# Designing a minibinder against a bacterial YbhB/YbcL family protein

The starting design is a 78-residue minibinder whose two helices and connecting loop lie against the target, a bacterial Raf kinase inhibitor-like protein of the YbhB/YbcL family. All structures and effects on binding here are a model's informed guesses, not measurements.

Target sequence: MKLYLLPTLSLAALFSSNVFALDVRFANDTWNGVKIPEGQQCQKFGGNNPATPKWLVSDIPAGSDSILFEYSDRDSEKMNNGGHGRIQYRLDATDQPLEIPSVPGHSFDLPQGFSLVEAHRSPGWDKAGAYMPPCSGGKGHAYYVTVKTLQGDKVTAETVIELGTY

Starting design: LSIEEQLQLVEMMIQFLRQFQDDYMEEQDQRRAERGQEDDEGGELNEEGQEAEEILREVWRMFMFLYQLKRELREQQQ

The predicted pose of the binder on its target:
Amino acid sequence: MKLYLLPTLSLAALFSSNVFALDVRFANDTWNGVKIPEGQQCQKFGGNNPATPKWLVSDIPAGSDSILFEYSDRDSEKMNNGGHGRIQYRLDATDQPLEIPSVPGHSFDLPQGFSLVEAHRSPGWDKAGAYMPPCSGGKGHAYYVTVKTLQGDKVTAETVIELGTY
Amino acid sequence: LSIEEQLQLVEMMIQFLRQFQDDYMEEQDQRRAERGQEDDEGGELNEEGQEAEEILREVWRMFMFLYQLKRELREQQQ
């Protein structure tokens, strides 16, 4: 009876992904990560032309071709993990820091460079649109965005930014 | 039809769908209020609410198609 004499060869160490410190900041002081700015809640609760923050993004890994923004309500199982809209921005070869425009709530008319991955998950609650602004009715839900840089469908870096409570 | 005329038709269709959605959502909000149901952005839906979401998802697919077509037509103008 012959036993296998194979040493286990680990190849994974040579191809380990590098951890990149993706940097994502609010482009202005309207957003503070603590409380949703007044007027940035959904129109259902008196919002005034609500939109996503304008972003400043840097330390984007080389070879990345897009940035995916996943807007979420941490305090709602349905609306967590991108439930407020998953929208993607195409990267061209460009200087950093990269300024990412605001995306209007209550609209499918996305600004240039954006594409829709998944519209918000509550069509019976809020008007048509890719991004649903915070819409808890002021119940103190914590809102956040997961920002992923991609090469094709592969995540090259990821960070989470707190948007604030509403 | 010219590109400009096609853009005007697409915009008219978008306006029609917006009016339909606004009216439909107002009706659904009234039905919810008549049941005395308090809900939130991620609340559980009964069968009537689930059916309304399916209809609204179809309307949203039409919106997304029309806005994509609008973008393509605008690019042809340049």

The binder's first helix runs along target residues Gly124 to Ala128. Its loop reaches into a pocket lined by the target's His84, Trp125 and Tyr143. Its second helix covers the target's Pro123 and Phe108, with binder Trp60 touching both. Each mutant is made from the incumbent, the best design so far, and compared with it.

## The second helix near target Lys78

Binder Glu53 forms a salt bridge with target Lys78 and touches Pro123. What is the predicted effect of Glu53Lys on binding?

Result: Negative. The lysine still touches Pro123, but it puts a positive charge beside Lys78, probably turning attraction into repulsion.

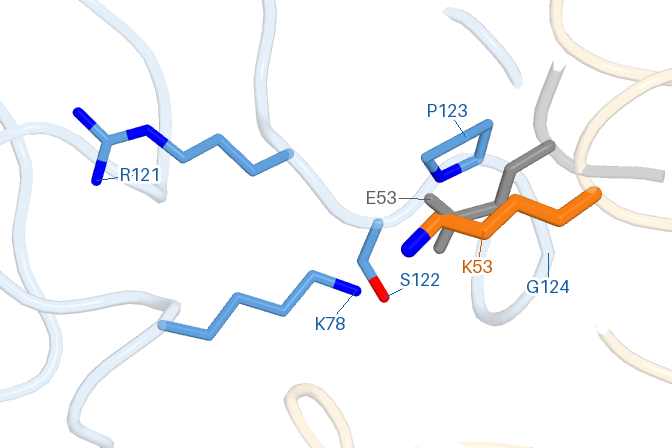
Glu53Lys near target Lys78 and Pro123, with the old side chain gray, the new one orange and target residues blue. In every panel, a dashed line is a polar contact in that particular model; only those that persist from model to model count as bonds in the text.

## The loop and its pocket

Binder Glu41 hydrogen-bonds to the target's His84 and Tyr143 and to the backbone of Cys135 and Ser136, while its own backbone bonds to Ser122. It nestles among Met79, Trp125 and Met132, close to the like charge of Asp73. Is Glu41Lys expected to bind less well than the incumbent?

Result: Yes, weaker binding is expected. Lysine forms a salt bridge with Asp73 and keeps the bonds to His84 and Tyr143, but loses those to Cys135 and Ser136. Backbone NH groups need an acceptor, which lysine's side chain cannot supply, and the salt bridge apparently does not compensate.

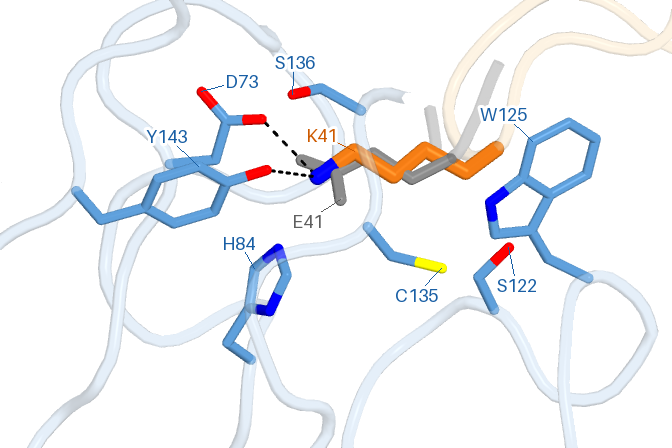
Glu41Lys among target Asp73, His84, Cys135, Ser136 and Tyr143.

Glu41Asp keeps the charge but shortens the side chain that reaches target His84 and Tyr143. True or false: this mutation is predicted to favor binding.

Result: False; it is predicted to disfavor binding. Aspartate remains near Asp73 but loses the pocket's hydrogen bonds and packing, suggesting that reach matters as well as charge.

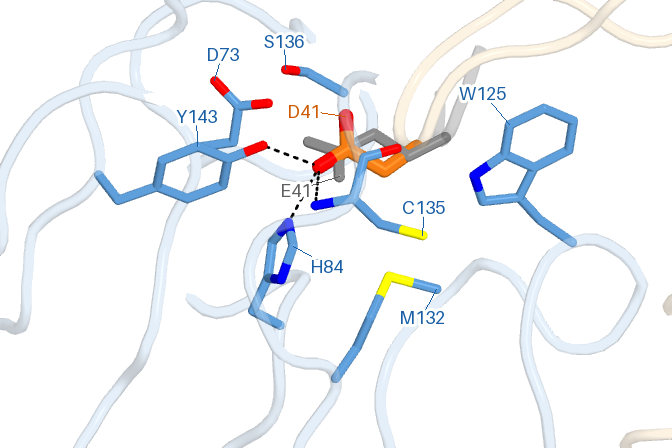
Glu41Asp with target Asp73, His84, Trp125 and Tyr143.

## The second helix at target Phe108

Binder Met64 rests against target Phe108. Is Met64Ile predicted to improve on the incumbent?

Result: Yes, an improvement, and it is carried forward. Isoleucine touches both Phe108 and Leu116, so its branched shape may fit this hydrophobic patch better. Elsewhere, binder Arg71 gains a hydrogen bond to the target's Leu110 backbone, and binder Gln21 loses one to the Ala128 backbone.

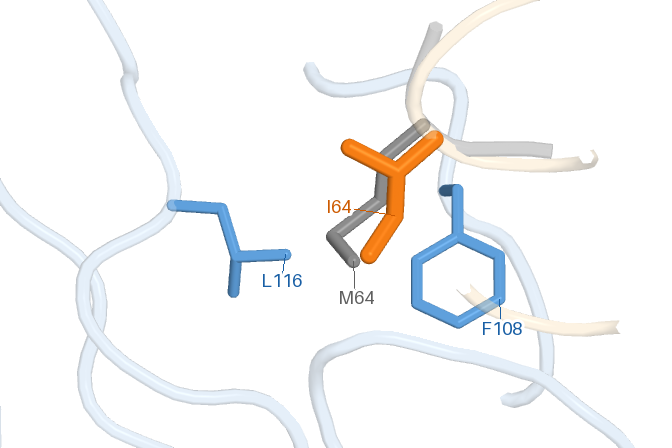
Met64Ile beside target Phe108 and Leu116.

## The loop pocket

In the new incumbent, binder Glu41 still bonds to target His84, Tyr143 and Cys135 and lies against Met79 and Trp125. Should one worry that Glu41Phe might harm binding?

Result: Yes, binding is predicted to worsen. The ring touches Met79, Ser122, Trp125 and Met132 but makes no hydrogen bonds. Hydrophobic contact seems a poor substitute for them, even with the like charge near Asp73 removed.

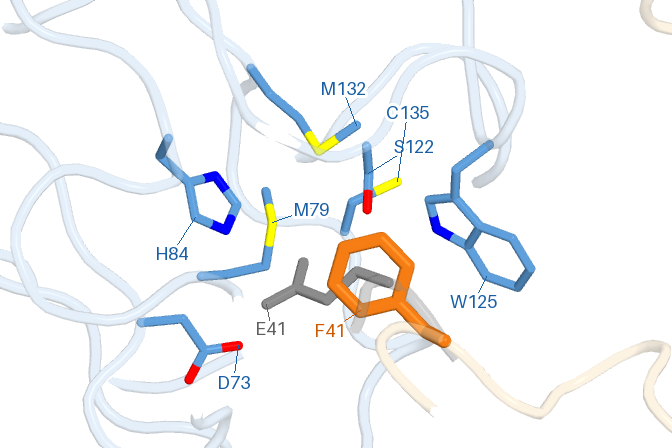
Glu41Phe among target Met79, His84, Ser122, Trp125 and Met132.

## The second helix at target Phe108 and Asp109

Binder Tyr67 lies against target Phe108 and Asp109. How is Tyr67Arg predicted to affect binding?

Result: Negatively, and by a large margin. Arginine touches both residues and adds a salt bridge to Asp109. However, binder Phe63 loses contact with target Ala128, and binder Arg71 loses its bond to Leu110. The aromatic ring may seat this part of the helix in a way that an exposed charge pair cannot.

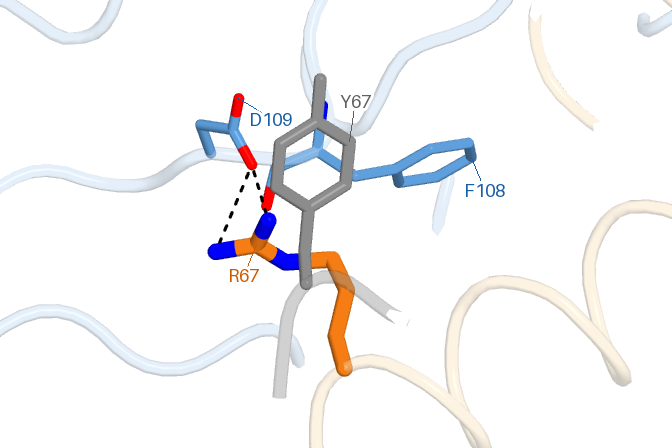
Tyr67Arg beside target Phe108 and Asp109.

## The loop in and around the pocket

Glu41Lys is now made alongside Ile64, again replacing the glutamate that bonds to target His84, Tyr143 and Cys135. Is this mutant predicted to bind less well than the incumbent?

Result: Yes, weaker binding is predicted. The salt bridge to Asp73 forms again and the bond to Tyr143 survives, but those to His84 and Cys135 disappear. Pairing with Asp73 again seems worth less than glutamate's hydrogen bonds.

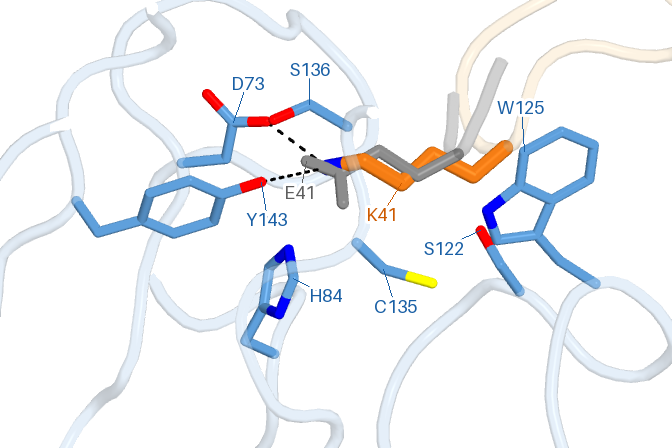
Glu41Lys with target Asp73, His84, Cys135 and Tyr143.

Binder Asp40 only grazes target Trp125 and Lys139. True or false: Asp40Tyr is expected to favor binding.

Result: False; it is expected to disfavor binding. Tyrosine settles against Trp125, and binder Arg74 gains a salt bridge to target Asp109. But binder Glu41 shifts, touching Ser136 and losing its backbone bond to Ser122. The larger neighbor may disturb the loop's fit.

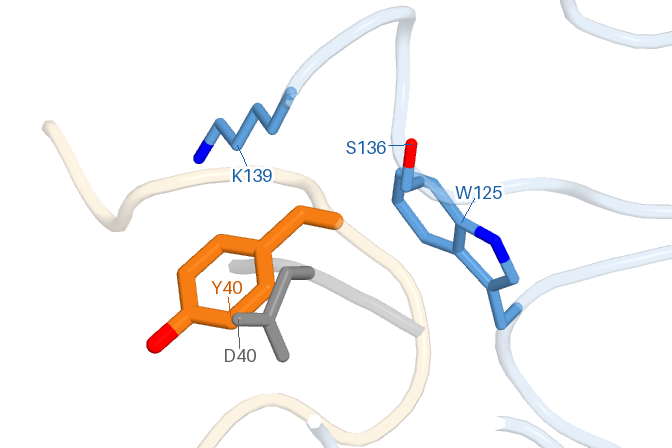
Asp40Tyr near target Trp125, Ser136 and Lys139.

Glu41Asp is also made alongside Ile64, shortening the side chain that spans target His84, Tyr143 and Cys135. Is it a predicted improvement on the incumbent?

Result: No, a step backward. This time aspartate bonds to His84 and touches Met79, Trp125 and Cys135, but the hydrogen bonds to Tyr143 and Cys135 are missing. It appears too short to satisfy the whole pocket.

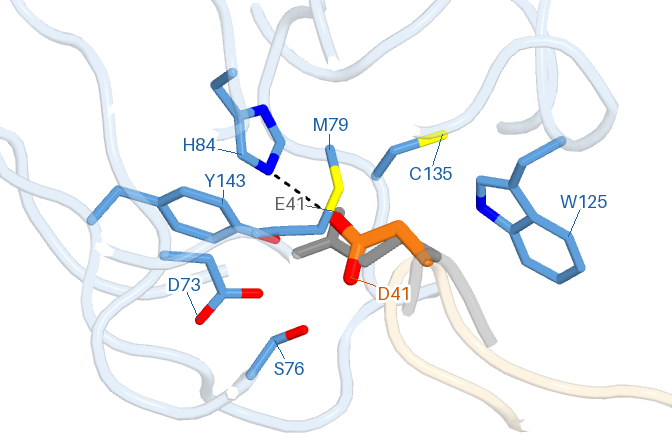
Glu41Asp among target Asp73, His84, Trp125, Cys135 and Tyr143.

## The second helix from target Phe108 to Pro123

Binder Ile64 touches target Phe108 and Leu116. Is there reason to fear that Ile64Phe would hurt binding?

Result: Yes, predicted binding falls. Phenylalanine keeps Leu116 but loses Phe108, whereas methionine reaches only Phe108. Isoleucine's advantage probably lies in touching both.

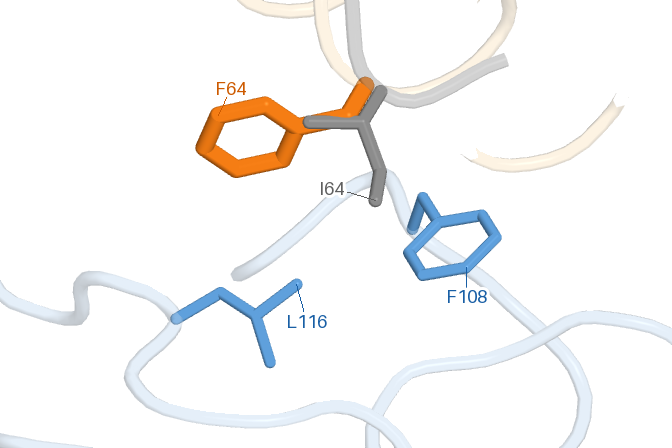
Ile64Phe beside target Phe108 and Leu116.

Binder Leu56 rests on target Pro123. What is the computed effect of Leu56Phe on binding?

Result: Positive, and Phe56 joins Ile64 in the incumbent. The ring covers both Pro123 and Gly124, although binder Arg71 loses its bond to target Leu110. Proline and the exposed backbone of glycine offer a surface that plausibly suits a flat, nonpolar ring.

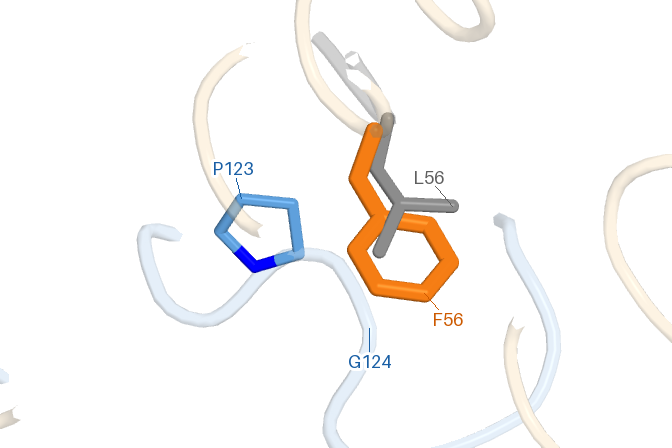
Leu56Phe over target Pro123 and Gly124.

Phe56His puts a different ring over target Pro123 and Gly124. Is it expected to bind less well than the incumbent?

Result: Yes, weaker binding is expected. Histidine touches the same residues, so the contacts do not explain the difference. A smaller, more polar ring may gain less from burial here.

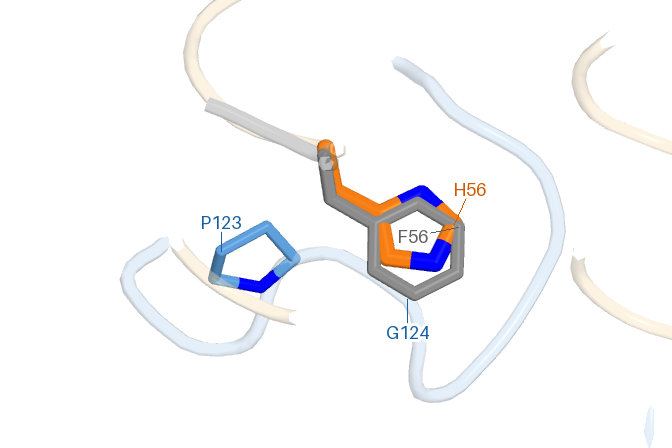
Phe56His over target Pro123 and Gly124.

## The loop at the pocket's rim

Binder Gly42 makes only glancing contact with target Ser76, Lys78 and Met79. True or false: Gly42Leu is predicted to favor binding.

Result: False; it is predicted to disfavor binding. Leucine touches Ser76, but binder Asp39 loses contact with target Trp125, and binder Glu41 loses its Met132 contact and its bond to Cys135. Glycine's small size or flexibility may let the loop seat properly.

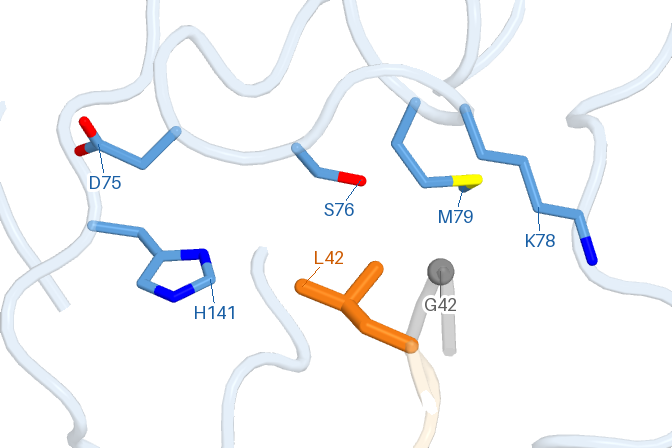
Gly42Leu near target Ser76, Lys78 and Met79.

## The first helix along target Gly124 to Ala128

In the incumbent, binder Gln21 touches target Ala128 without a hydrogen bond. Is Gln21Tyr predicted to be an improvement?

Result: Yes, and it is kept along with Phe56 and Ile64. Tyrosine lies against Lys127 and Ala128 and hydrogen-bonds to the backbone of Gly124 and Asp126. Binder Arg32 also gains contact with target Trp125. The ring probably supplies packing while placing its hydroxyl within reach of the backbone.

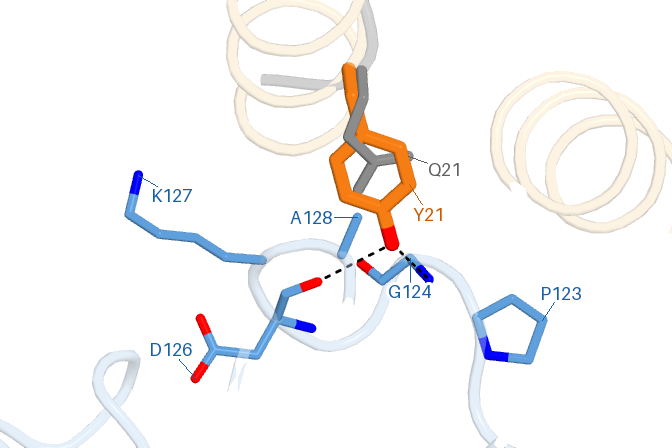
Gln21Tyr beside target Gly124, Asp126, Lys127 and Ala128.

Tyr21Phe removes the hydroxyl that bonds to target Gly124 and Asp126. Should one be concerned for binding?

Result: Yes, binding is predicted to worsen. Phenylalanine keeps the contacts with Lys127 and Ala128 but loses the hydrogen bonds, which suggests that the hydroxyl contributes to tyrosine's advantage.

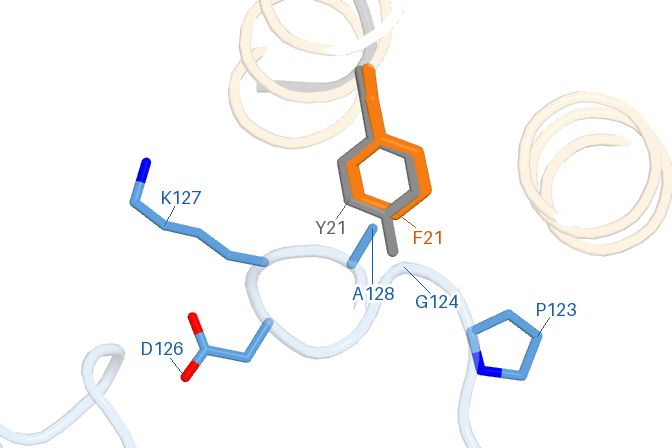
Tyr21Phe beside target Gly124, Asp126, Lys127 and Ala128.

## What the target wants from a binder

The best design combines Gln21Tyr, Leu56Phe and Met64Ile. It is predicted to bind far better than the starting design, and its interface is modelled with confidence.

Final design: LSIEEQLQLVEMMIQFLRQFYDDYMEEQDQRRAERGQEDDEGGELNEEGQEAEEIFREVWRMFIFLYQLKRELREQQQ

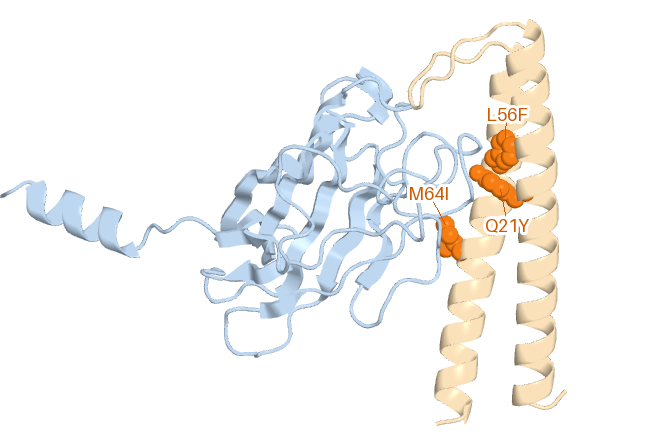
The whole final complex, with the target pale blue, the binder pale orange and the side chains that differ from the start as orange spheres.

In the binder's loop, the predictions favor glutamate at position 41, long enough to hydrogen-bond with target His84, Tyr143 and the Cys135 backbone despite nearby Asp73. They favor keeping Asp40 and Gly42 over the bulkier residues tried there. On the first helix, they favor tyrosine at position 21, with a ring for packing and a hydroxyl for the target's backbone.

On the second helix, they favor phenylalanine at position 56 over target Pro123 and Gly124, isoleucine at 64 between Phe108 and Leu116, and tyrosine at 67 against Phe108 and Asp109. Binder Trp60 and Phe63 also contact Phe108, but neither is varied.

The predictions argue against a positive charge at position 53 near target Lys78, and against aromatic rings at 41 or 64. They also disfavor replacing Glu41 or Tyr67 with a basic residue, even though each such swap gains a salt bridge.